Fitting a nanobody to an acidic site on a retrotransposon gag domain

How does a binder grip a surface that is rich in glutamate and partly made of loop? Charged side chains and exposed backbone are already well served by water, so a binder must replace the water it displaces with well-placed partners while covering the nonpolar surface on offer. Here the target is a retrotransposon gag domain-containing protein from Acereae, and the binder is a 126-residue nanobody. Every structure and binding effect below is computed, not measured.

Target sequence: MQTEVPEFQGSLQLEEFLEWVGIVEKILEFKKVPEREKVALVSTRLRGRAAAWWQQLKLTRNRSGKPKIFDWEKMKGKLHAEFLPHNFQRLMYQRLQNL

Starting nanobody: EVQLQASGGGLVQAGGSLRLSCAASGRTSSIYAMAWFRQAPGKEREFVTAIRWFTNKTSYTDSVKGRFTISRDNAKNTVYLEMNSLKPEDTAVYYCATKLSVSGGRGKNPSDYDYWGQGTQVTVSS

Co-folded model of the target and the binder:
Amino acid sequence: MQTEVPEFQGSLQLEEFLEWVGIVEKILEFKKVPEREKVALVSTRLRGRAAAWWQQLKLTRNRSGKPKIFDWEKMKGKLHAEFLPHNFQRLMYQRLQNL
Amino acid sequence: EVQLQASGGGLVQAGGSLRLSCAASGRTSSIYAMAWFRQAPGKEREFVTAIRWFTNKTSYTDSVKGRFTISRDNAKNTVYLEMNSLKPEDTAVYYCATKLSVSGGRGKNPSDYDYWGQGTQVTVSS
Repeated sequence: MQTEVPEFQGSLQLEEFLEWVGIVEKILEFKKVPEREKVALVSTRLRGRAAAWWQQLKLTRNRSGKPKIFDWEKMKGKLHAEFLPHNFQRLMYQRLQNL
Repeated sequence: EVQLQASGGGLVQAGGSLRLSCAASGRTSSIYAMAWFRQAPGKEREFVTAIRWFTNKTSYTDSVKGRFTISRDNAKNTVYLEMNSLKPEDTAVYYCATKLSVSGGRGKNPSDYDYWGQGTQVTVSS
């Protein structure tokens, strides 16, 4: 079984990003990673544009006096905001409106 | 660093079958995908098939669908290519490749892959 999170350089393709997040969550659960260690572990797998983005986000938050991100759900939220295609949100709204 | 060793090539008559293997060694713990490409003399290296390691999602170029099957043995870090109903136009050097990262490429271009094997020759006679 592969035991490390695959590296993430960035992808605006919905399928690839969602697949990567699913792999992250599966590995964090399988390895029983303590909550306070999850963000640090996942951050070591960011490369290229994704790593630059995460570093800049941390710097901006520090300069604004915001607390460090230590929980995976908050990191996941930031990843979704940066890497989900913008039309995905419109598609979800359209589905809700067409119930 | 990942090293890839492709094997299993050979000479076969049209309509025959071959099974290629590609063993990965080194830093294999975070493989995202493995693929087979092929290159005929005087042609560009072209995508044949790929498998995503965690999900087993497969893709195939149209000309091999239904004839070729990619599979993997996770315990051995090895992918296989079962080639059936071989045609003379399948003659090429077959290369295996791996990518370690999600990078936004579709995985059908050679530039999407990080490490390459030396290749194994497949020759299909009529």

Numbering runs sequentially along each chain, not by an antibody scheme. In the starting model, the nanobody's binding loops, CDR1, CDR2 and CDR3, meet the target's N-terminal loop, M1 to S11, and helical target residues including E16, E19, W20, I23, I27 and R45. Each step makes substitutions in the nanobody and is compared with the parent, the best design so far.

Step 1. Y32 in CDR1 lies against target P6 and E19 and hydrogen-bonds to E19, while K57 in CDR2 forms a salt bridge with target E15. Does Y32D with K57D favour or disfavour binding?

Prediction: The pair strongly disfavours binding and is dropped. No reliable complex emerges. Adding carboxylates beside target glutamates probably causes repulsion, and an aromatic ring is lost too, but the two substitutions cannot be judged separately.

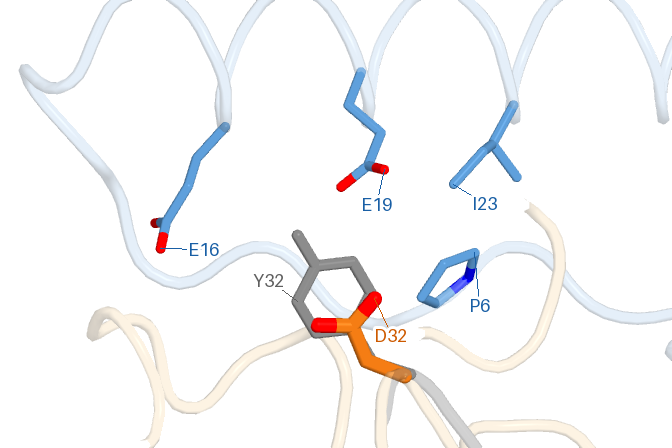
Y32D, with the variant laid onto the parent's pose, showing the old side chain in gray, the new in orange, and target P6, E16, E19 and I23 in blue. These views use one predicted model apiece and draw its polar contacts as dashes; a bond that most other predictions lack is treated as absent in the text.

Step 2. F54 in CDR2 rests on target Q2, P6, I23 and I27, and binder K57 pairs with target E15. What does F54L with K57Y do to complex formation?

Prediction: Complex formation is heavily disfavoured, and the parent stays. The variant cannot be placed with confidence. Leucine may cover the largely nonpolar patch less well, and tyrosine lacks lysine's charge; either could be responsible.

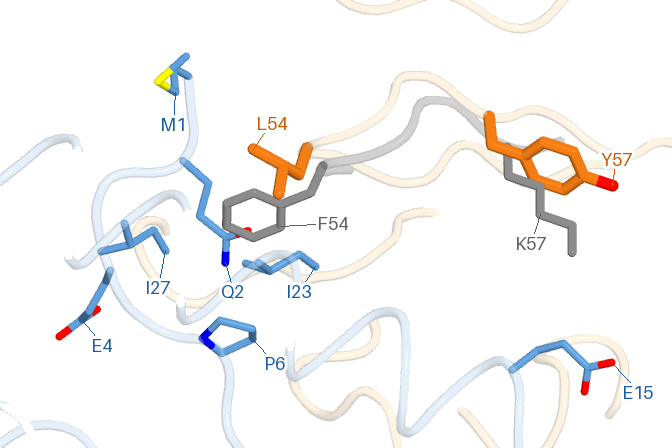
F54L and K57Y with target Q2, P6, E15, I23 and I27.

Step 3. S103 in CDR3 touches target Q9. Does S103D help, hurt or make no difference?

Prediction: It helps, and is carried forward. Aspartate hydrogen-bonds to the backbone of target Q9, G10 and S11 and lies against Q9 and S11. Binder V102 gains contact with target P6, and the backbone of binder G105 bonds to target E16. A carboxylate is a good acceptor for a loop's backbone NH groups. That seems to outweigh its closeness to the negative target E16 and the loss of links from binder R52 and T55 to target E15 and E19, respectively.

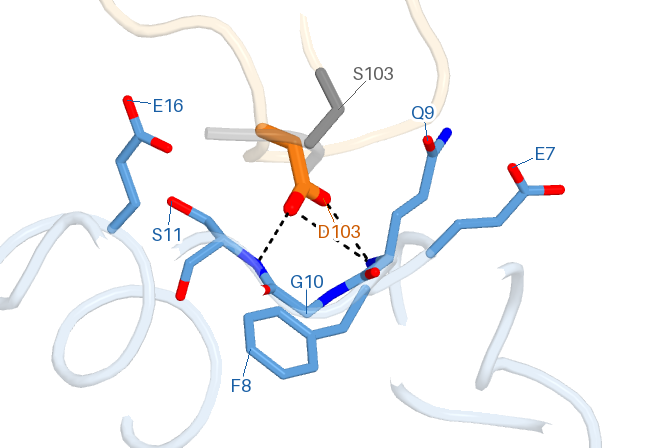
S103D with target Q9, G10, S11 and E16.

Step 4. The backbone of G104 in CDR3 hydrogen-bonds to target E16. Is G104S favourable or unfavourable for binding?

Prediction: It is unfavourable, so glycine stays. Serine only grazes target Q9, and binder positions 104 and 105 both lose their bonds to target E16. Glycine may permit a backbone shape that a side chain makes costly.

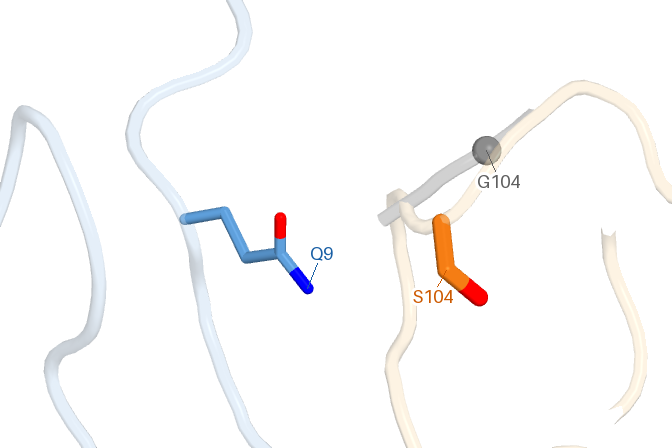
G104S with target Q9, the parent laid onto the new pose.

Step 5. Binder D103 holds the backbone of target Q9, G10 and S11, close to target E16. How does D103Q affect complex formation?

Prediction: Complex formation is strongly disfavoured, and aspartate is retained. There is no dependable structure to inspect. Glutamine removes the like charge near target E16, but a longer, neutral side chain probably engages the loop backbone poorly.

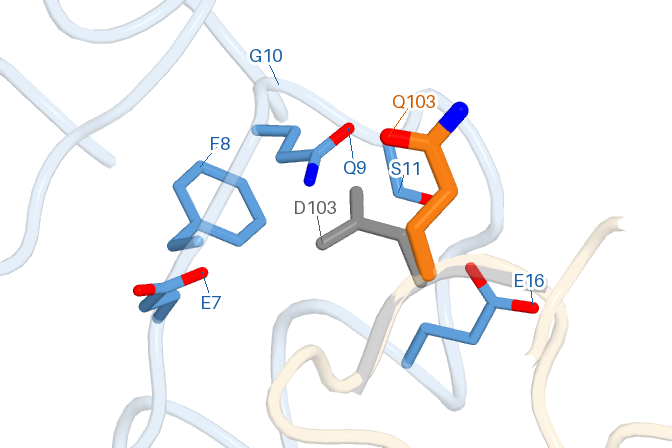
D103Q with target E7 to S11 and E16.

Step 6. Binder D103 also nestles against target Q9 and S11. Is D103Y helpful, harmful or neutral?

Prediction: It is very harmful and is discarded. The model finds no convincing way to dock the variant. A bulky phenol is presumably a poor stand-in for a compact carboxylate beside this loop.

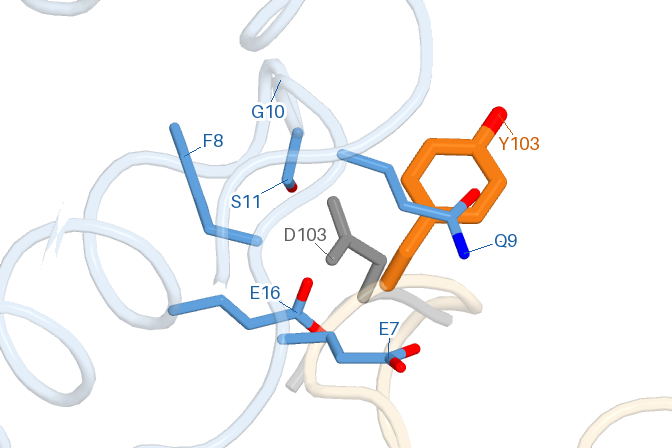
D103Y with target E7 to S11 and E16.

Step 7. In CDR3, S101 touches target E7 and hydrogen-bonds to its backbone, while binder G104 bonds to target E16. Does S101N with G104Y favour or disfavour binding?

Prediction: Binding is strongly disfavoured, and neither is kept. The bound arrangement is uncertain. Losing glycine is a plausible cause, given step 4, although the asparagine could contribute as well.

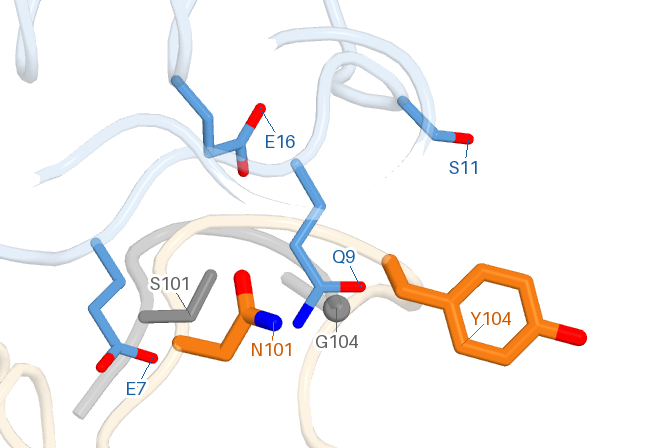
S101N and G104Y with target E7, Q9, S11 and E16.

Step 8. L100 in CDR3 lies against target E7, and their backbones are hydrogen-bonded. What effect does L100R have on complex formation?

Prediction: Complex formation is favoured, and R100 joins D103 in the parent. Arginine preserves those contacts and adds a salt bridge to target E7, though binder S30 loses its hydrogen bond to target R45. Its long stem can pack as leucine does, so the complementary charge at its tip is the likely gain.

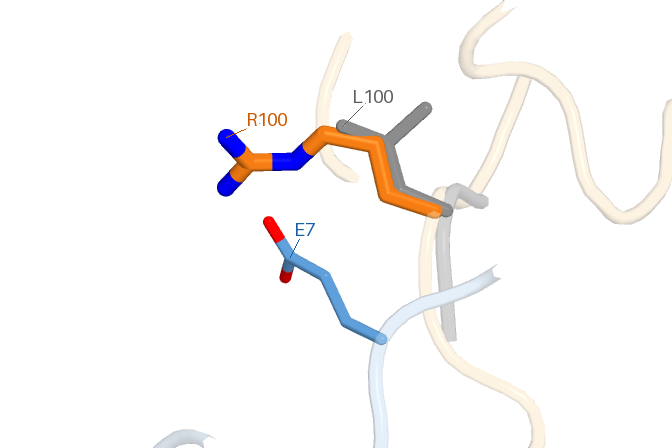
L100R with target E7.

Step 9. S30 in CDR1 makes only glancing contact with target Q2 and E4. Does S30R help, hurt or change nothing?

Prediction: It hurts, so serine stays. Arginine forms a salt bridge with target E4 but also presses against the positive target R45. Elsewhere, binder R106 pairs with target E15, and binder R27 is no longer near target R45. Repulsion or crowding at position 30 may outweigh these apparent gains, so check every neighbour of a new charge.

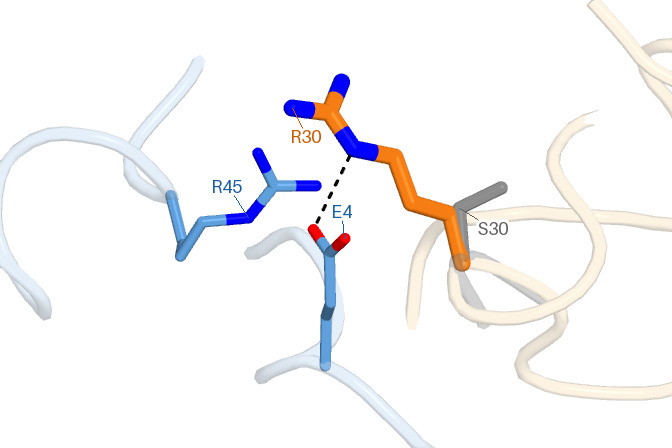
S30R with target E4 and R45.

Step 10. W53 in CDR2 leans on target Q2. Does W53L work for or against binding?

Prediction: It favours binding and enters the parent. Leucine still touches target Q2. Binder S29 gains a backbone bond to target T3, binder S30 settles against target E4, and framework R72 hydrogen-bonds to target Q2. The smaller side chain may let the target's N-terminus sit more snugly against the nanobody.

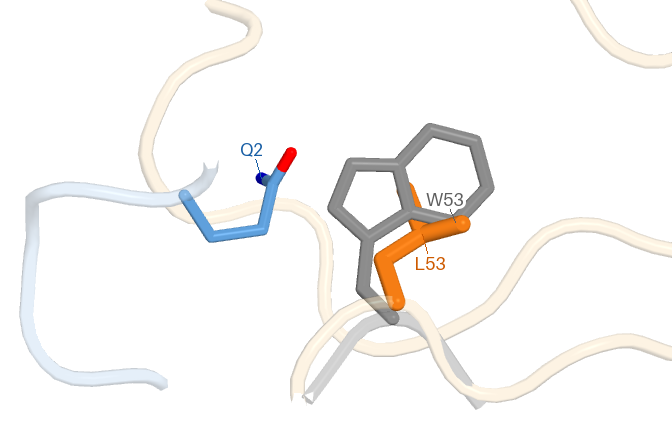
W53L with target Q2.

Step 11. Binder S30 now rests against target E4. What does S30G do to complex formation?

Prediction: Complex formation is essentially unaffected, and the parent stands. The glycine backbone bonds to target Q2 and binder R106 pairs with target E19, while binder S29 loses its backbone bonds to target Q2, T3 and E4. Gains and losses appear to cancel.

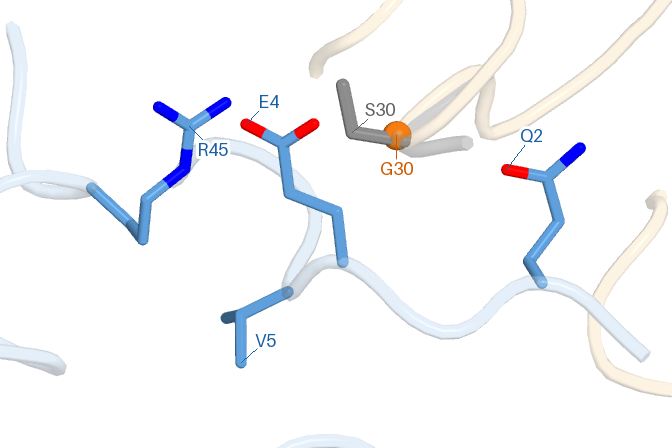
S30G with target Q2, E4, V5 and R45.

Step 12. Binder S30 touches target E4, and binder Y32 contacts target P6, E19 and I23, with a hydrogen bond to E19. Is S30Q with Y32W helpful, harmful or neutral?

Prediction: The pair is very harmful and is dropped. No trustworthy complex is obtained. Tryptophan is larger than tyrosine and lacks its hydroxyl, and glutamine may crowd position 30, but their effects are not separated.

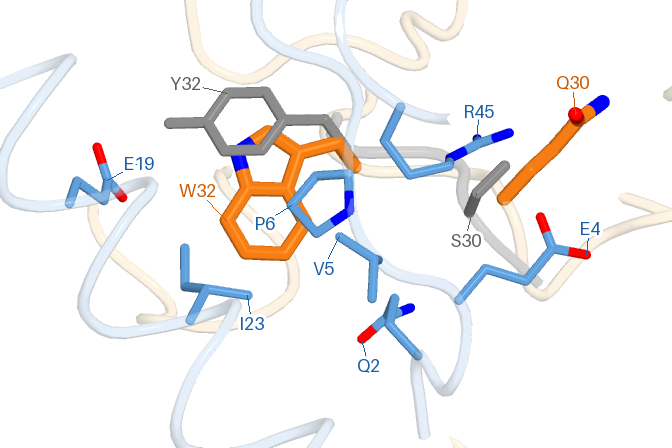
S30Q and Y32W with target E4, P6, E19, I23 and R45.

Step 13. Binder G104 bonds through its backbone to target E16. Does G104I favour or disfavour binding?

Prediction: It strongly disfavours binding, and glycine remains. Isoleucine lies against target Q9, which binder S101 no longer does. Binder V102 and D103 gain contact with target E16, but the backbone bonds to it from positions 104 and 105 vanish. Serine costs the same bonds, suggesting that this turn depends on glycine's flexibility and small size.

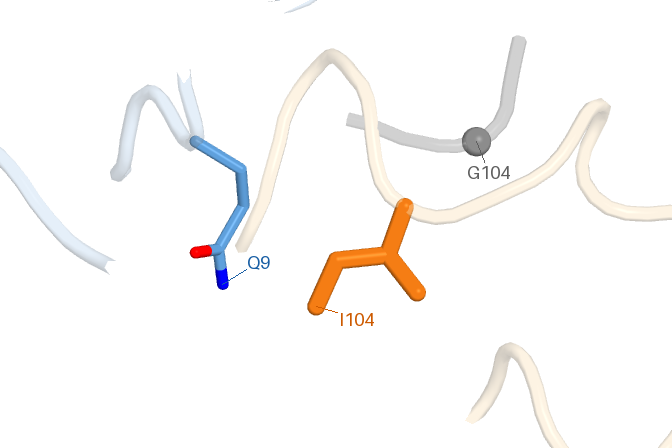
G104I with target Q9, the parent laid onto the new pose.

Step 14. Binder D103 touches target F8, Q9 and S11 and bonds to the target backbone from Q9 to S11. How does the reversal D103S affect complex formation?

Prediction: Complex formation is disfavoured, so D103 stays. Serine still bonds to the backbone of target Q9 and G10 but lets go of F8 and S11. A short polar group seems to do part of aspartate's job, which would explain a milder loss than with glutamine or tyrosine.

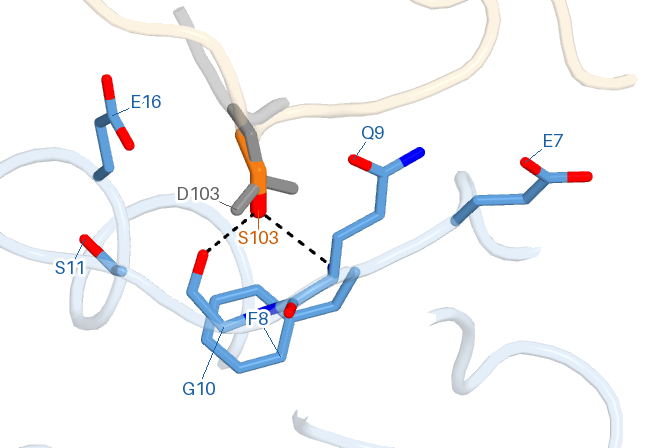
D103S with target F8, Q9, G10, S11 and E16.

Step 15. I31 in CDR1 makes a backbone hydrogen bond to target Q2, and R106 in CDR3 has no lasting target contact. Does I31L with R106A help, hurt or make no difference?

Prediction: The pair helps, and both are carried forward. L31 keeps the backbone bond, A106 has no steady partner on the target, and binder R100 loses its salt bridge to target E7. These contacts do not explain the gain, and neither substitution can be credited alone.

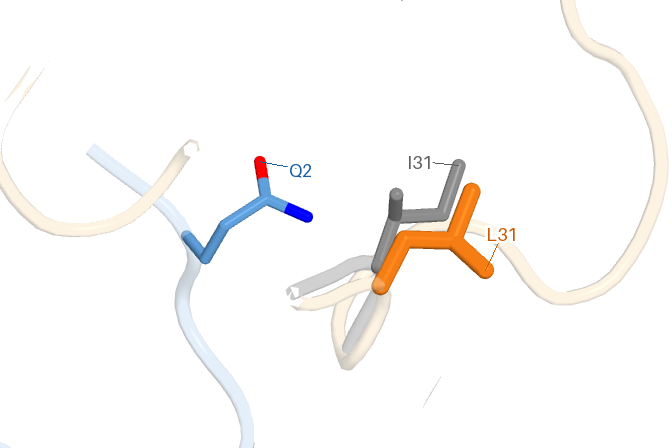
I31L with target Q2.

Step 16. In CDR1, T28 and L31 each bond through the backbone to target Q2. Is T28I with L31I favourable or unfavourable for binding?

Prediction: It is neither, and the parent is unchanged. Both positions keep their bonds, as backbone contacts often can, and binder R100 regains its salt bridge to target E7. Restoring I31 at no evident cost hints that R106A matters in step 15, but T28I clouds the comparison.

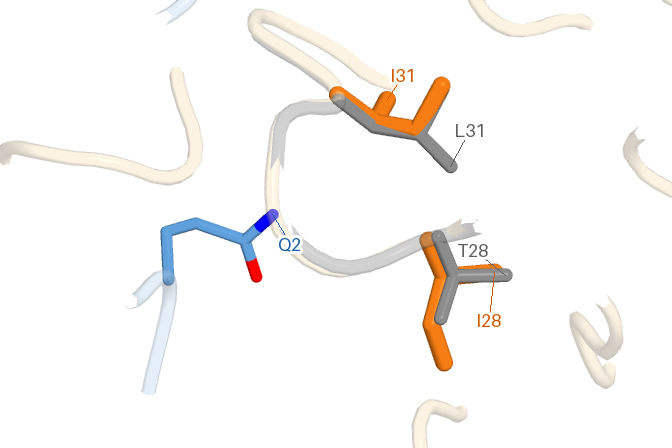
T28I and L31I with target Q2.

Step 17. V102 in CDR3 sits against target P6 and W20, and its backbone pairs with that of target E7. What effect does V102K have on complex formation?

Prediction: Complex formation is heavily disfavoured, and valine is kept. The variant has no well-defined position on the target. Although the wider site is acidic, lysine probably brings too much length and charge to this nonpolar spot.

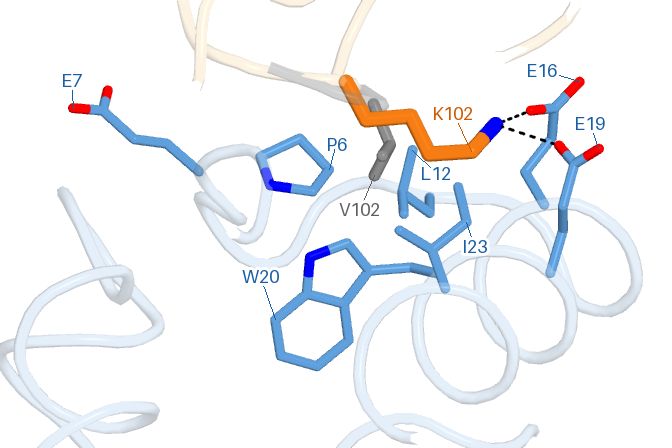
V102K with target P6, E7, E16, E19 and W20.

Step 18. The parent's V102 still contacts target P6, E7 and W20. Is V102H helpful, harmful or neutral?

Prediction: It is very harmful and is discarded. Histidine keeps the backbone bond to target E7, touches target E16, E19 and W20, and hydrogen-bonds to E19 and the E16 backbone. However, it leaves target P6, binder Y32 loses its packing against target E19 and I23, and binder S101 no longer rests on target E7. The larger polar ring seems to gain contacts at its neighbours' expense.

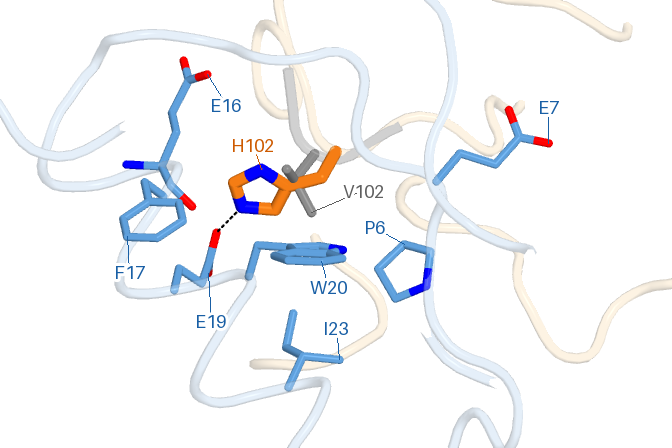
V102H with target P6, E7, E16, E19, W20 and I23.

Step 19. Binder V102 presents its branched side chain to target P6 and W20. Does V102S favour or disfavour binding?

Prediction: It disfavours binding, and valine stays. Serine keeps the backbone pairing with target E7, adds a hydrogen bond to that backbone and still touches target W20. Its contact with target P6 is lost, as is the packing of binder S101 against target E7. Serine probably fits more easily than lysine or histidine but offers too little nonpolar surface.

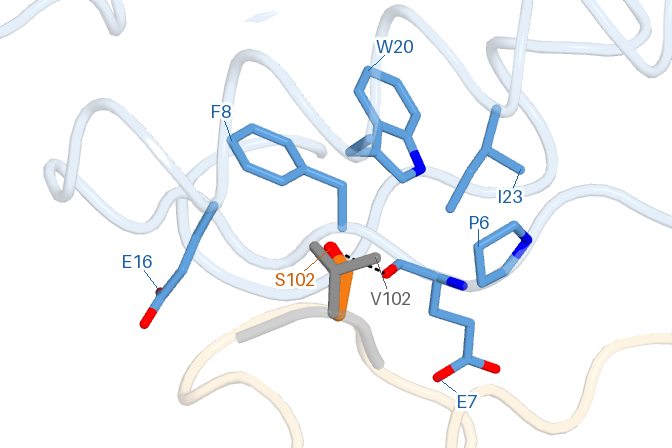
V102S with target P6, E7, F8 and W20.

The best design overall comes from step 15. It carries I31L, W53L, L100R, S103D and R106A, has a confidently modelled interface, and is predicted to bind far better than the start.

Final nanobody: EVQLQASGGGLVQAGGSLRLSCAASGRTSSLYAMAWFRQAPGKEREFVTAIRLFTNKTSYTDSVKGRFTISRDNAKNTVYLEMNSLKPEDTAVYYCATKRSVDGGAGKNPSDYDYWGQGTQVTVSS

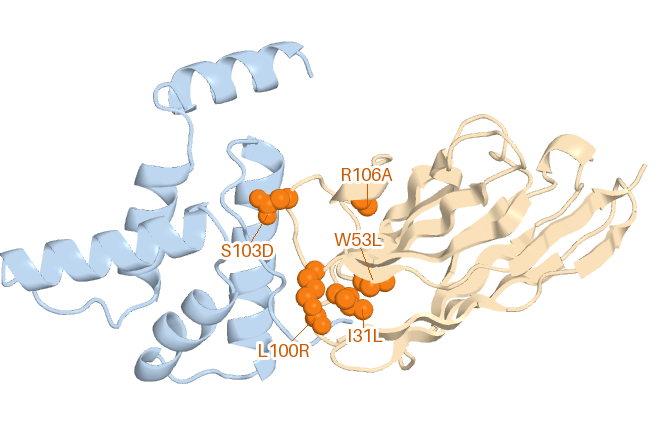
The final complex, with the target pale blue, the nanobody pale orange, and side chains that differ from the start as orange spheres.

What does this target want from a binder? The predictions favour a CDR3 that follows the backbone of the target's loop. That means a compact nonpolar valine at 102 against target P6 and W20, aspartate at 103 to hold target Q9 to S11, and glycine at 104 so that the backbone reaches target E16. Arginine is preferred to leucine at 100, beside target E7, although its salt bridge comes and goes.

In CDR1 and CDR2, the predictions favour a small residue at 30 and leucine over tryptophan at 53, with the CDR1 backbone bonded along target Q2 to E4. Binder Y32 and F54 cover the patch around target P6 and I23 and look worth keeping, though each is changed only alongside another substitution. They argue against bulk at 103, a side chain at 104, polar or charged residues at 102, and arginine at 30 beside target R45. Even on this acidic surface, a charge is best judged by its immediate neighbours.